Q: The target is the bacterial ribosomal silencing factor RsfS: MDTEQLLKTITSVIEDLKGLEVLSINVENKNAFADYMVLCHGTSSAHVKGISDKIGLTLKKEHLLPLGVEGYNEGQWVLMDYDAVIVHIFTESIRDAYQLEDLYKTTVNRDEPCEKSE

The starting nanobody, numbered sequentially along its chain, is: QVQLVESGGGLVQAGGSLRLSCAASGFIPIGTAMHWYRQAPGKEREWVAAIMSSSARTHYADSVKGRFTISRDNAKNTVYLQMNSLKPEDTAVYYCNVGSILFSPPDDGYWGQGTQVTVSA

Here is the predicted structure of the unmutated complex.
Amino acid sequence: MDTEQLLKTITSVIEDLKGLEVLSINVENKNAFADYMVLCHGTSSAHVKGISDKIGLTLKKEHLLPLGVEGYNEGQWVLMDYDAVIVHIFTESIRDAYQLEDLYKTTVNRDEPCEKSE
Amino acid sequence: QVQLVESGGGLVQAGGSLRLSCAASGFIPIGTAMHWYRQAPGKEREWVAAIMSSSARTHYADSVKGRFTISRDNAKNTVYLQMNSLKPEDTAVYYCNVGSILFSPPDDGYWGQGTQVTVSA
Repeated sequence: MDTEQLLKTITSVIEDLKGLEVLSINVENKNAFADYMVLCHGTSSAHVKGISDKIGLTLKKEHLLPLGVEGYNEGQWVLMDYDAVIVHIFTESIRDAYQLEDLYKTTVNRDEPCEKSE
Repeated sequence: QVQLVESGGGLVQAGGSLRLSCAASGFIPIGTAMHWYRQAPGKEREWVAAIMSSSARTHYADSVKGRFTISRDNAKNTVYLQMNSLKPEDTAVYYCNVGSILFSPPDDGYWGQGTQVTVSA
């Protein structure tokens, strides 16, 4: 499965499960582990886990397992590492607290995370 | 807050091996990577290797690929750099860093104080 197919599959699953404020950020960069970050949030930890479960099941049918998953048990911030795409699924409060999209979008919009760009 | 302490450096002859350790104390955030960097005298700090906090995925600079192996022990909160087939050009201060999987080093991440590796011809 190539990166664009992977991204479309993940975002379609999130949308089907009513994940909120879905955002894909191109982070293609030298020495980066991924090409895209996908962010969304759910209304509860159960919703967050449900989105994570459905992503996992859908991609497993395509014979693709995540290389790593963090935060599933608490369901407050689940990270799923699919190599070219890393998925972040939060509760709204955790998303507001960390504001990862601001970090990803600020002075590094040319995929140079250590340098400013305006 | 994360504090990092590197160890395992020393003097070794070319062709030899060393294992560096980076002990982390405190909380390592979700969505981070552990990196090794090195800085030779009079040169800029260069990236060497990285390992994801979320998985066992690793990346290496071309100059060390096949000779160096990064690994981690989550129970000890420690990252390792196994350095084999060492060359004099590997001589540097080696630094451990906790940073975002998005940010190119050197950024304002958490850094250790470094450990010296000297490879004699």

A: Every structure and binding outcome here is a prediction from a modeled interface, not a measurement.

Q: The first candidate is S104L, in the binder's CDR3, where the serine has no lasting contact with the target. What happens?

A: It is predicted to bind more tightly and becomes the parent sequence. Leu104 finds no lasting contact either, but the pose shifts. The backbones of binder Gly31 and Ser54 now hydrogen-bond to target Glu70, and binder Leu102 trades target Val27 and Tyr104 for His88. The benefit therefore seems indirect.

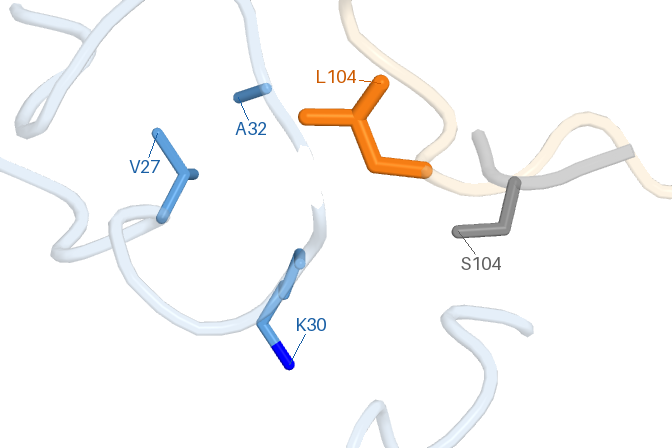
S104L near target Val27, Lys30 and Ala32, with the old binder laid onto the new pose, the old side chain in gray, the new one in orange and target residues in blue. Each close-up shows one of several predicted models, with close polar atoms joined by dashes; only those that persist from model to model count as bonds in the text.

Q: In CDR2, binder Ser53 only grazes target Glu70. How does S53P fare?

A: It is predicted to be neutral, so the parent sequence stays. Proline grazes Glu70 too, while binder Ile30 picks up target Gly71 and binder Leu104 meets target Asn31. The loop apparently tolerates proline's rigid ring without profiting from it.

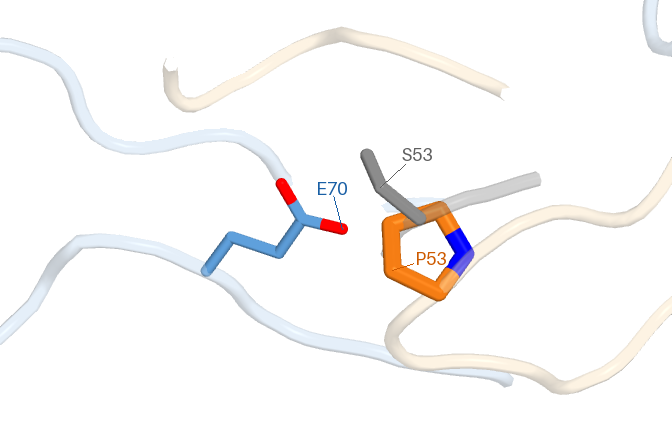
S53P beside target Glu70.

Q: D107G removes a negative charge from CDR3, at an aspartate with no stable target contact. Does that matter?

A: Predicted binding is about the same, and the replacement is not kept. Glycine makes no stable contact either, which suggests that this side chain contributes little to the interface.

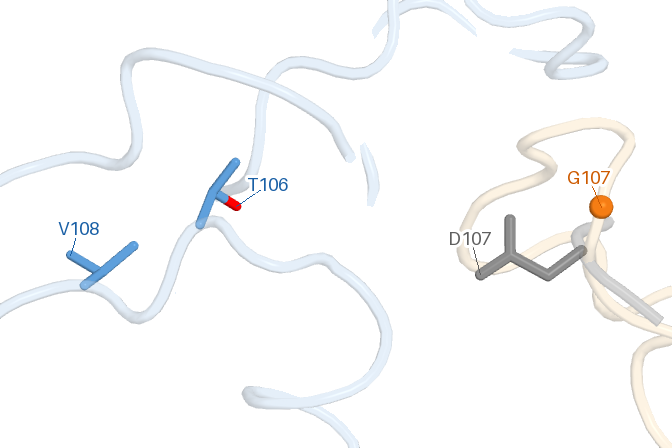
D107G with target Thr106 and Val108.

Q: What about F27V in CDR1? Binder Phe27 has no persistent contact with the target.

A: This is also predicted to be neutral and is left behind. Valine stays clear of the target, and the backbone hydrogen bond from binder Ser54 to target Glu70 disappears at no evident cost. The aromatic ring seems dispensable for the modeled interface.

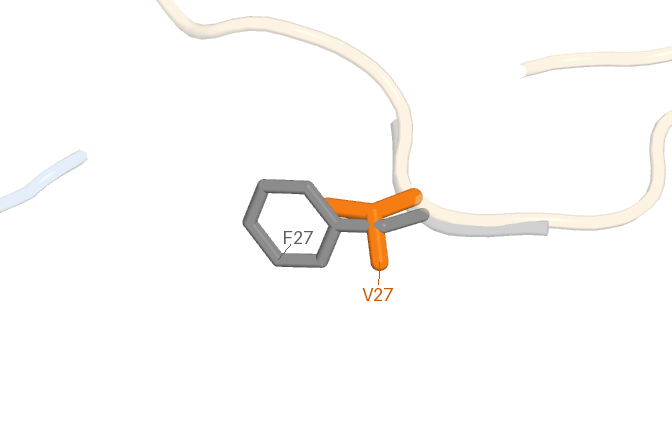
F27V, with the old binder laid onto the new pose and no target residue near enough to draw.

Q: Binder Ala33, in CDR1, rests against target Phe33. What does A33T do?

A: It is predicted to weaken binding, so alanine stays. The candidate has no reliable docked arrangement from which to read contacts. Threonine adds a branch and a hydroxyl, and there may be room for neither against the phenyl ring.

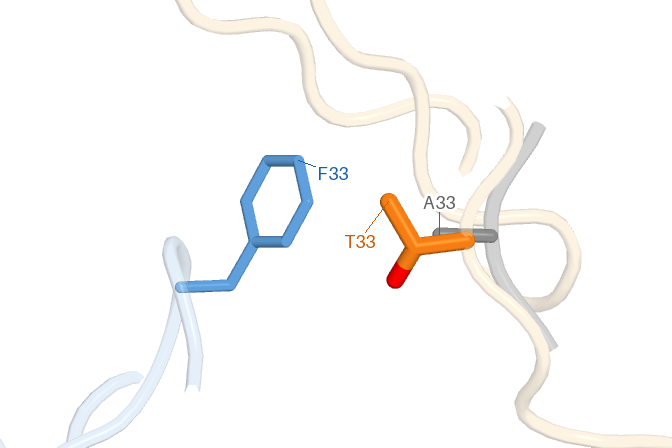
A33T next to target Phe33.

Q: Binder Ser55, in CDR2, touches target Leu67 and Asp81 and hydrogen-bonds to the latter. What comes of S55W?

A: The candidate performs about as well as the parent sequence in silico and is not adopted. In a shifted pose, tryptophan spreads over target Gly68, Val69, Glu70 and Leu79 while still touching and hydrogen-bonding to Asp81. Its ring NH can donate a hydrogen bond as serine's hydroxyl does, which may be why the bulk is tolerated. The extra surface brings no net gain.

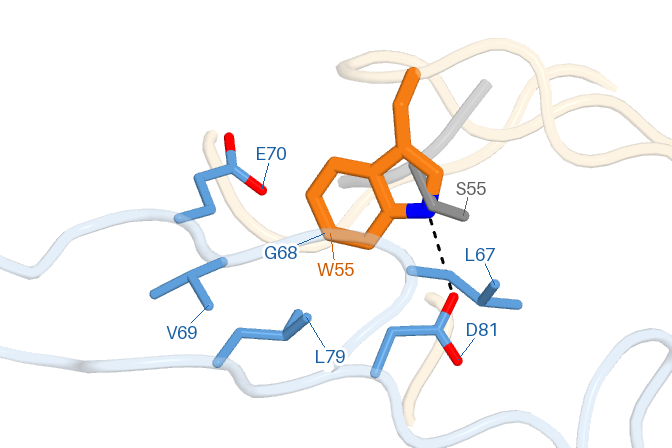
S55W among target Leu67, Gly68, Val69, Glu70, Leu79 and Asp81.

Q: Binder Met52, also in CDR2, lies against target Phe33 and Ile86. How does M52L compare?

A: It is predicted to strengthen binding and is carried forward. Leucine touches only Phe33, but binder Arg57 gains contact with target Asp83, and binder Leu102 gains target Leu100 and a backbone hydrogen bond to target Tyr104. Binder Ser54 loses its backbone bond to target Glu70. A shorter, less flexible hydrophobic side chain may let the surrounding loops settle better.

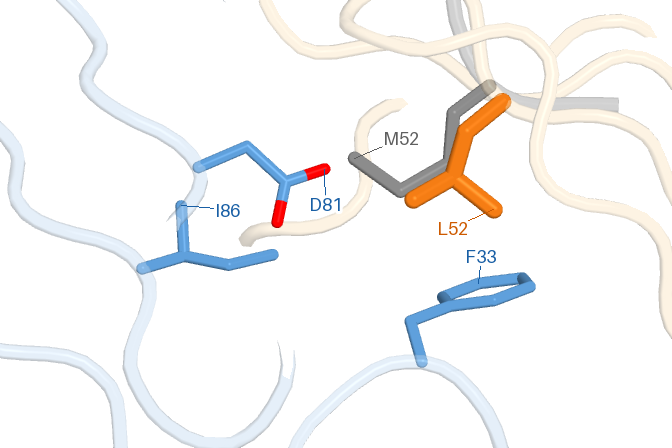
M52L with target Phe33, Asp81 and Ile86.

Q: Next is L52F/S53T/L104Q. In the parent sequence, Leu52 touches target Phe33, Ser53 hydrogen-bonds to target Glu70, and Leu104 now lies against target Val27, Lys30, Asn31 and Tyr104. What is the result?

A: Together they are predicted to be neutral, and none is kept. The pose shifts, and Phe52 reaches target Leu79, Asp81 and Ile86 as well as Phe33. Thr53 merely brushes target Glu70, and Gln104 has only a faint contact with target Arg110. Gains at position 52 may offset losses at the others, but the effects cannot be separated.

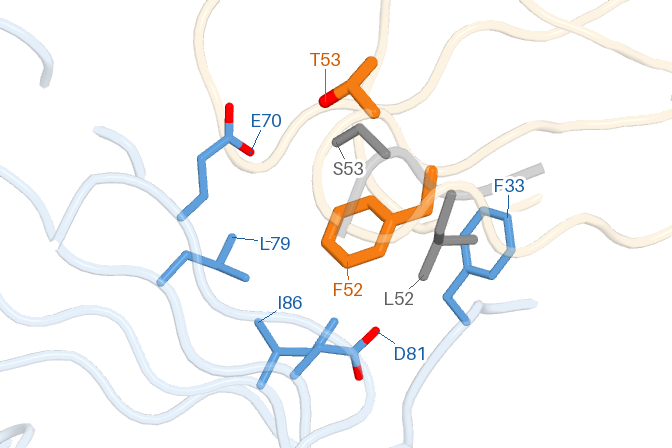
L52F and S53T with target Phe33, Glu70, Leu79, Asp81 and Ile86.

Q: Binder Ile30, in CDR1, sits against target Glu70 and Trp77. What follows from I30P?

A: Binding is predicted to be far weaker, and isoleucine stays. No dependable placement emerges for this candidate. Proline restricts the backbone and lacks isoleucine's reach, so it may both distort CDR1 and give up the nonpolar contact with Trp77.

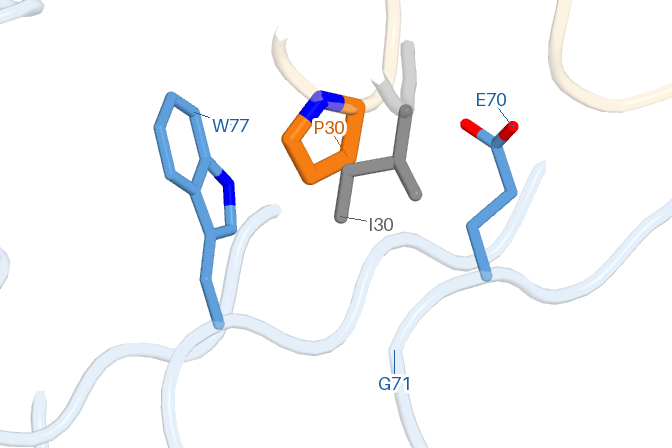
I30P near target Glu70, Gly71 and Trp77.

Q: S55M returns to the binder serine that touches target Leu67 and hydrogen-bonds to Asp81. How does methionine do?

A: It underperforms badly in silico and is dropped. Methionine touches target Gly68, Leu79 and Asp81, but without the hydrogen bond. The pose shifts, and the bonds from binder Gly31 to target Glu70 and from binder Ser54 to Asp81 go too. Since tryptophan was tolerated in an earlier parent sequence, the likelier problem is the missing hydrogen-bond donor beside the carboxylate, rather than size.

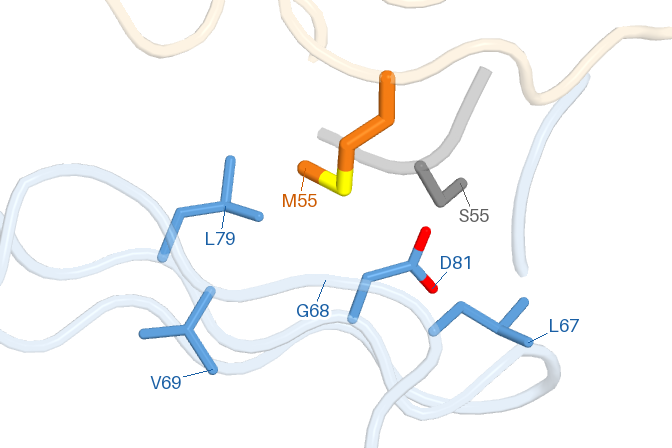
S55M among target Leu67, Gly68, Val69, Leu79 and Asp81.

Q: S55G/L102F/F103N changes that serine and two CDR3 residues. Binder Leu102 touches target Trp77, His88, Leu100 and Tyr104, with a backbone hydrogen bond to the last, and binder Phe103 touches target Leu100 and Leu103. What is predicted?

A: The combination is predicted to be strongly deleterious, so the parent sequence stands. Its position on the target is uncertain. Glycine removes the hydroxyl that serves target Asp81, phenylalanine enlarges a well-surrounded side chain, and asparagine puts a polar group against leucines. Any of these could be responsible.

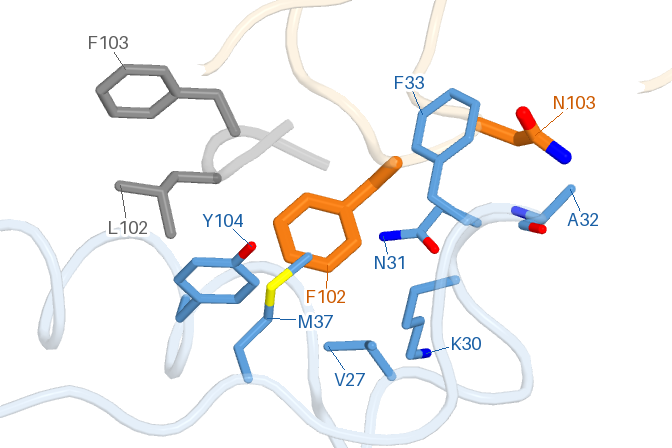
L102F and F103N laid onto the earlier design's pose, with target residues including Val27, Phe33, Met37 and Tyr104.

Q: Consider S53T/S54A/D107E. Binder Ser53 hydrogen-bonds to target Glu70, Ser54 touches Glu70 and hydrogen-bonds to target Asp81, and Asp107 has no lasting contact. How does it compare?

A: It outperforms the parent sequence in silico, and all three replacements are carried forward. Thr53 keeps the bond to Glu70, Ala54 still touches Glu70 but loses the bond to Asp81, and Glu107 stays unengaged. Binder Ile30 gains target Leu79 and binder Phe103 gains target Tyr98, while some contacts of binder Arg57 and Leu102 lapse. Better nonpolar packing may explain the gain, though no single replacement can be credited.

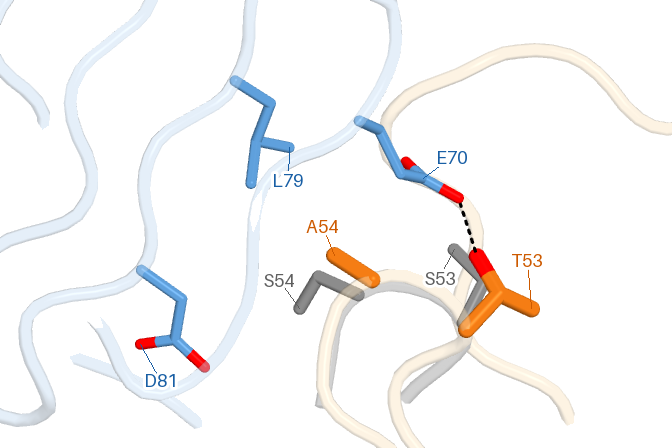
S54A and S53T with target Glu70, Leu79 and Asp81.

Q: In L52M/A54S/P106R, binder Leu52 starts against target Phe33, Ala54 against target Glu70, and CDR3's Pro106 just within reach of target Lys30. What happens?

A: This candidate is predicted to bind much more weakly and is discarded. Met52 adds target Ile86, Ser54 still touches Glu70, and Arg106 skims target Leu103. As the pose shifts, binder His59 and Ile101 lose hydrogen bonds to target Ala32 and Asn31, respectively, and binder Leu102 leaves target Trp77. Losing proline might loosen CDR3, but the two reversions could also contribute.

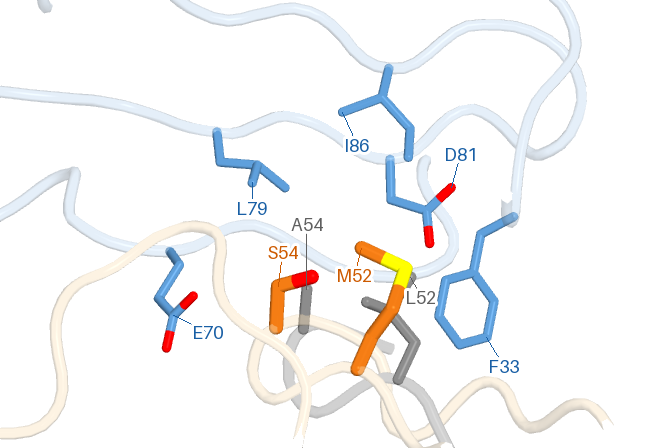
A54S and L52M with target Phe33, Glu70, Leu79, Asp81 and Ile86.

Q: T32S trims a methyl group from a CDR1 residue that has no steady contact with the target. What is the effect?

A: It is predicted to be beneficial, giving a new parent sequence. Serine has no steady contact either, and the only change is that binder Leu102 loses target Phe90. The contacts do not explain this gain.

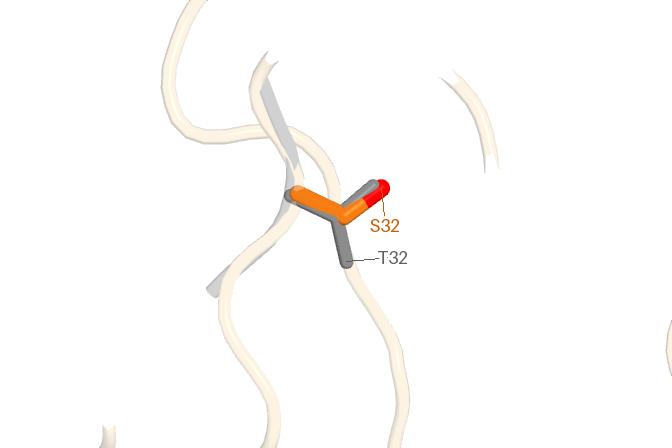
T32S, with no target residue close enough to be drawn.

Q: What does L52M do alone, starting from the binder leucine on target Phe33?

A: It is predicted to weaken binding, so leucine remains. Methionine touches target Asp81 and Ile86 in addition to Phe33, showing that more contacts need not mean a better design. This agrees with the earlier M52L result and suggests that leucine's compact shape fits better.

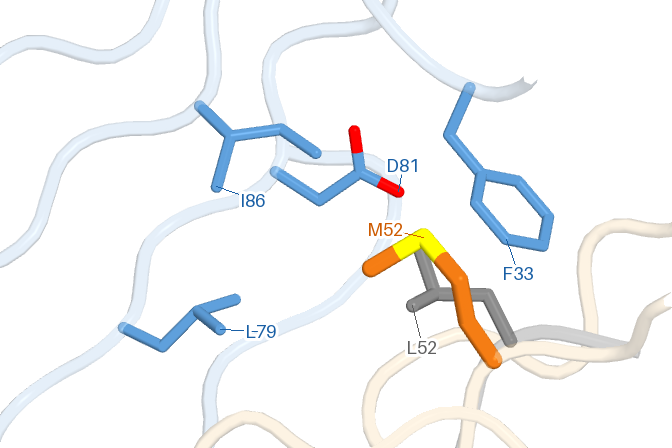
L52M with target Phe33, Leu79, Asp81 and Ile86.

Q: I30L/I101L/L102I only exchanges isomers. Binder Ile30 touches target Glu70, Trp77 and Leu79. Binder Ile101 touches target Phe33, Met37 and Ile86, and its backbone hydrogen-bonds to target Asn31. Binder Leu102 touches target Leu39, Trp77 and His88. How do the swaps fare?

A: They are predicted to be highly deleterious as a set, and none is retained. In a shifted pose, Leu30 holds only Trp77, Leu101 moves to target His88 and Leu103, and Ile102 lies against target Ile25, Leu39 and Thr107. Binder Gly31 also loses its bond to Glu70. Branching seems to matter as well as hydrophobicity, though which swap does the damage is unresolved.

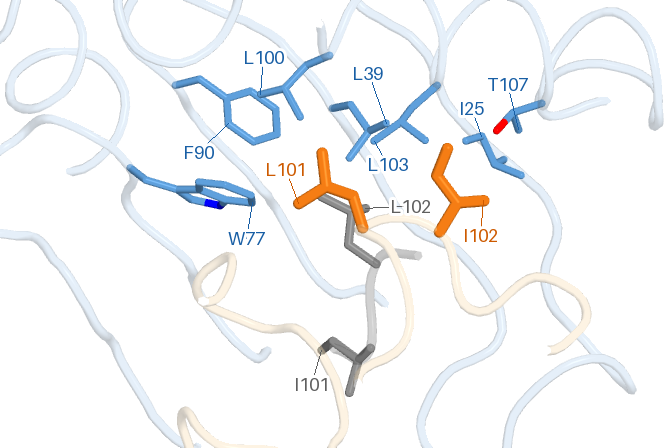
L102I and I101L with target residues including Ile25, Leu39, Trp77, Leu103 and Thr107.

Q: Binder Arg57, in CDR2, forms salt bridges with target Asp81 and Asp83, hydrogen-bonds to the backbone of target Phe33, and lies against Phe33 and Leu67. What about R57I?

A: Predicted binding is far weaker, so arginine stays. The nanobody takes a different pose, with isoleucine against target Gly68 and Asp81. Its side chain offers neither charge nor hydrogen bonds, so arginine's polar network probably helps fix the binder's orientation.

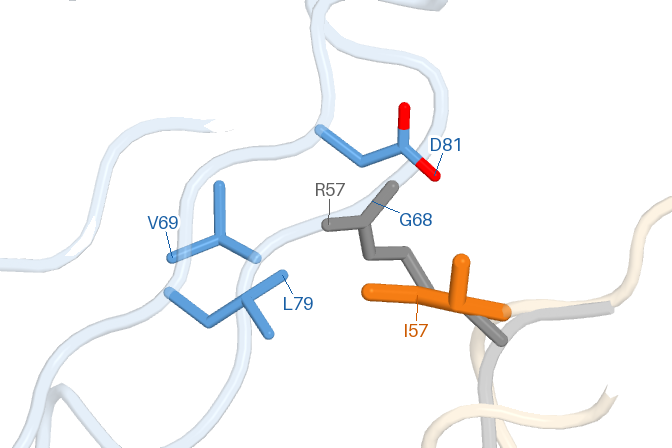
R57I near target Gly68, Val69, Leu79 and Asp81, with the old binder laid onto the new pose.

Q: L52H/R57N/L102Y replaces that arginine, the binder leucine on target Phe33, and the binder leucine on target Leu39, Trp77 and His88. How does it do?

A: It underperforms by a wide margin in silico and is set aside, with no trustworthy binding geometry. Asparagine cannot form the salt bridges, and two aliphatic side chains become more polar rings. Losing arginine could be enough, judging by R57I, but this candidate does not isolate it.

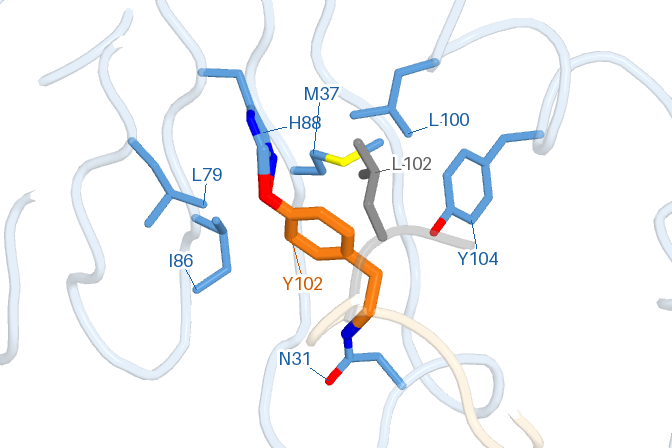
L102Y with target residues including Met37, Leu79, Ile86, His88, Leu100 and Tyr104.

Q: And L52W, in place of the binder leucine that meets target Phe33?

A: It is predicted to bind far more weakly, and leucine is kept. The model cannot place the nanobody with confidence. Phenylalanine was accommodated here alongside other replacements, but tryptophan's double ring probably exceeds the available space.

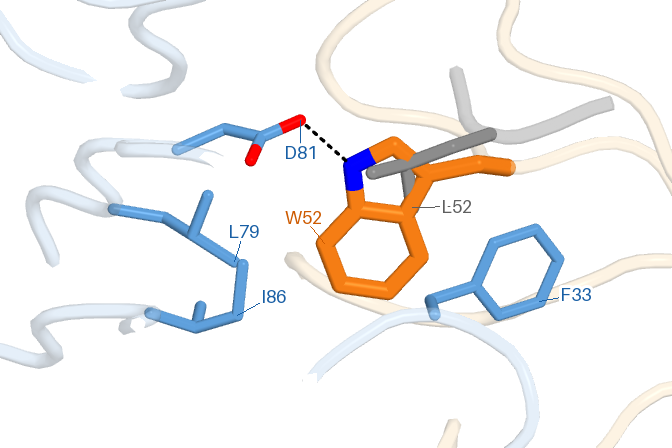
L52W with target Phe33, Leu79, Asp81 and Ile86.

Q: Which design comes out best overall?

A: The one carrying T32S/M52L/S53T/S54A/S104L/D107E. It is predicted to bind far more tightly than the starting nanobody, with a confidently modeled interface. Its sequence is: QVQLVESGGGLVQAGGSLRLSCAASGFIPIGSAMHWYRQAPGKEREWVAAILTASARTHYADSVKGRFTISRDNAKNTVYLQMNSLKPEDTAVYYCNVGSILFLPPEDGYWGQGTQVTVSA

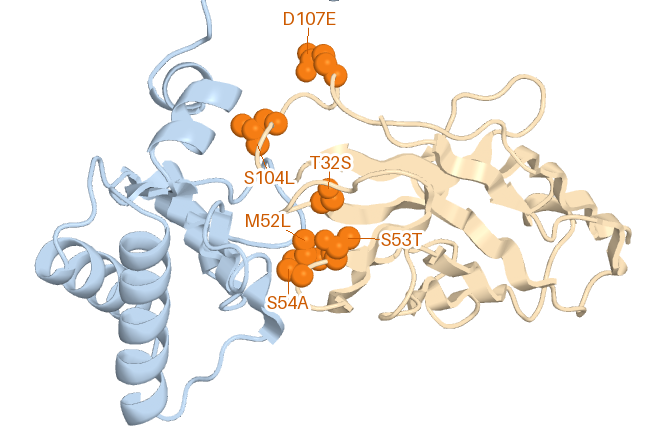
The whole final complex, with the target in pale blue, the binder in pale orange and side chains that differ from the start as orange spheres.

Q: What does this target want from a binder?

A: The predictions favor a close nonpolar fit around target Phe33, supplied by binder Ala33, Ala50, Leu52 and Ile101, with His59 alongside. Position 33 does better with alanine than threonine, and position 52 with leucine than methionine or tryptophan.

The target's acidic residues favor polar partners: binder Arg57 for Asp81 and Asp83, a hydrogen-bond donor at position 55 for Asp81, and Thr53 and the Gly31 backbone for Glu70. Binder Ile30 covers target Trp77 and Leu79, Leu102 meets target Leu39, Trp77 and His88, and Phe103 meets target Tyr98 and Leu103. Binder Ser32 and Leu104 are also favored, apparently for indirect reasons, while positions 27 and 107 look permissive.

The predictions argue against proline at binder position 30, purely nonpolar replacements at 55 or 57, and treating leucine and isoleucine as interchangeable across 30, 101 and 102.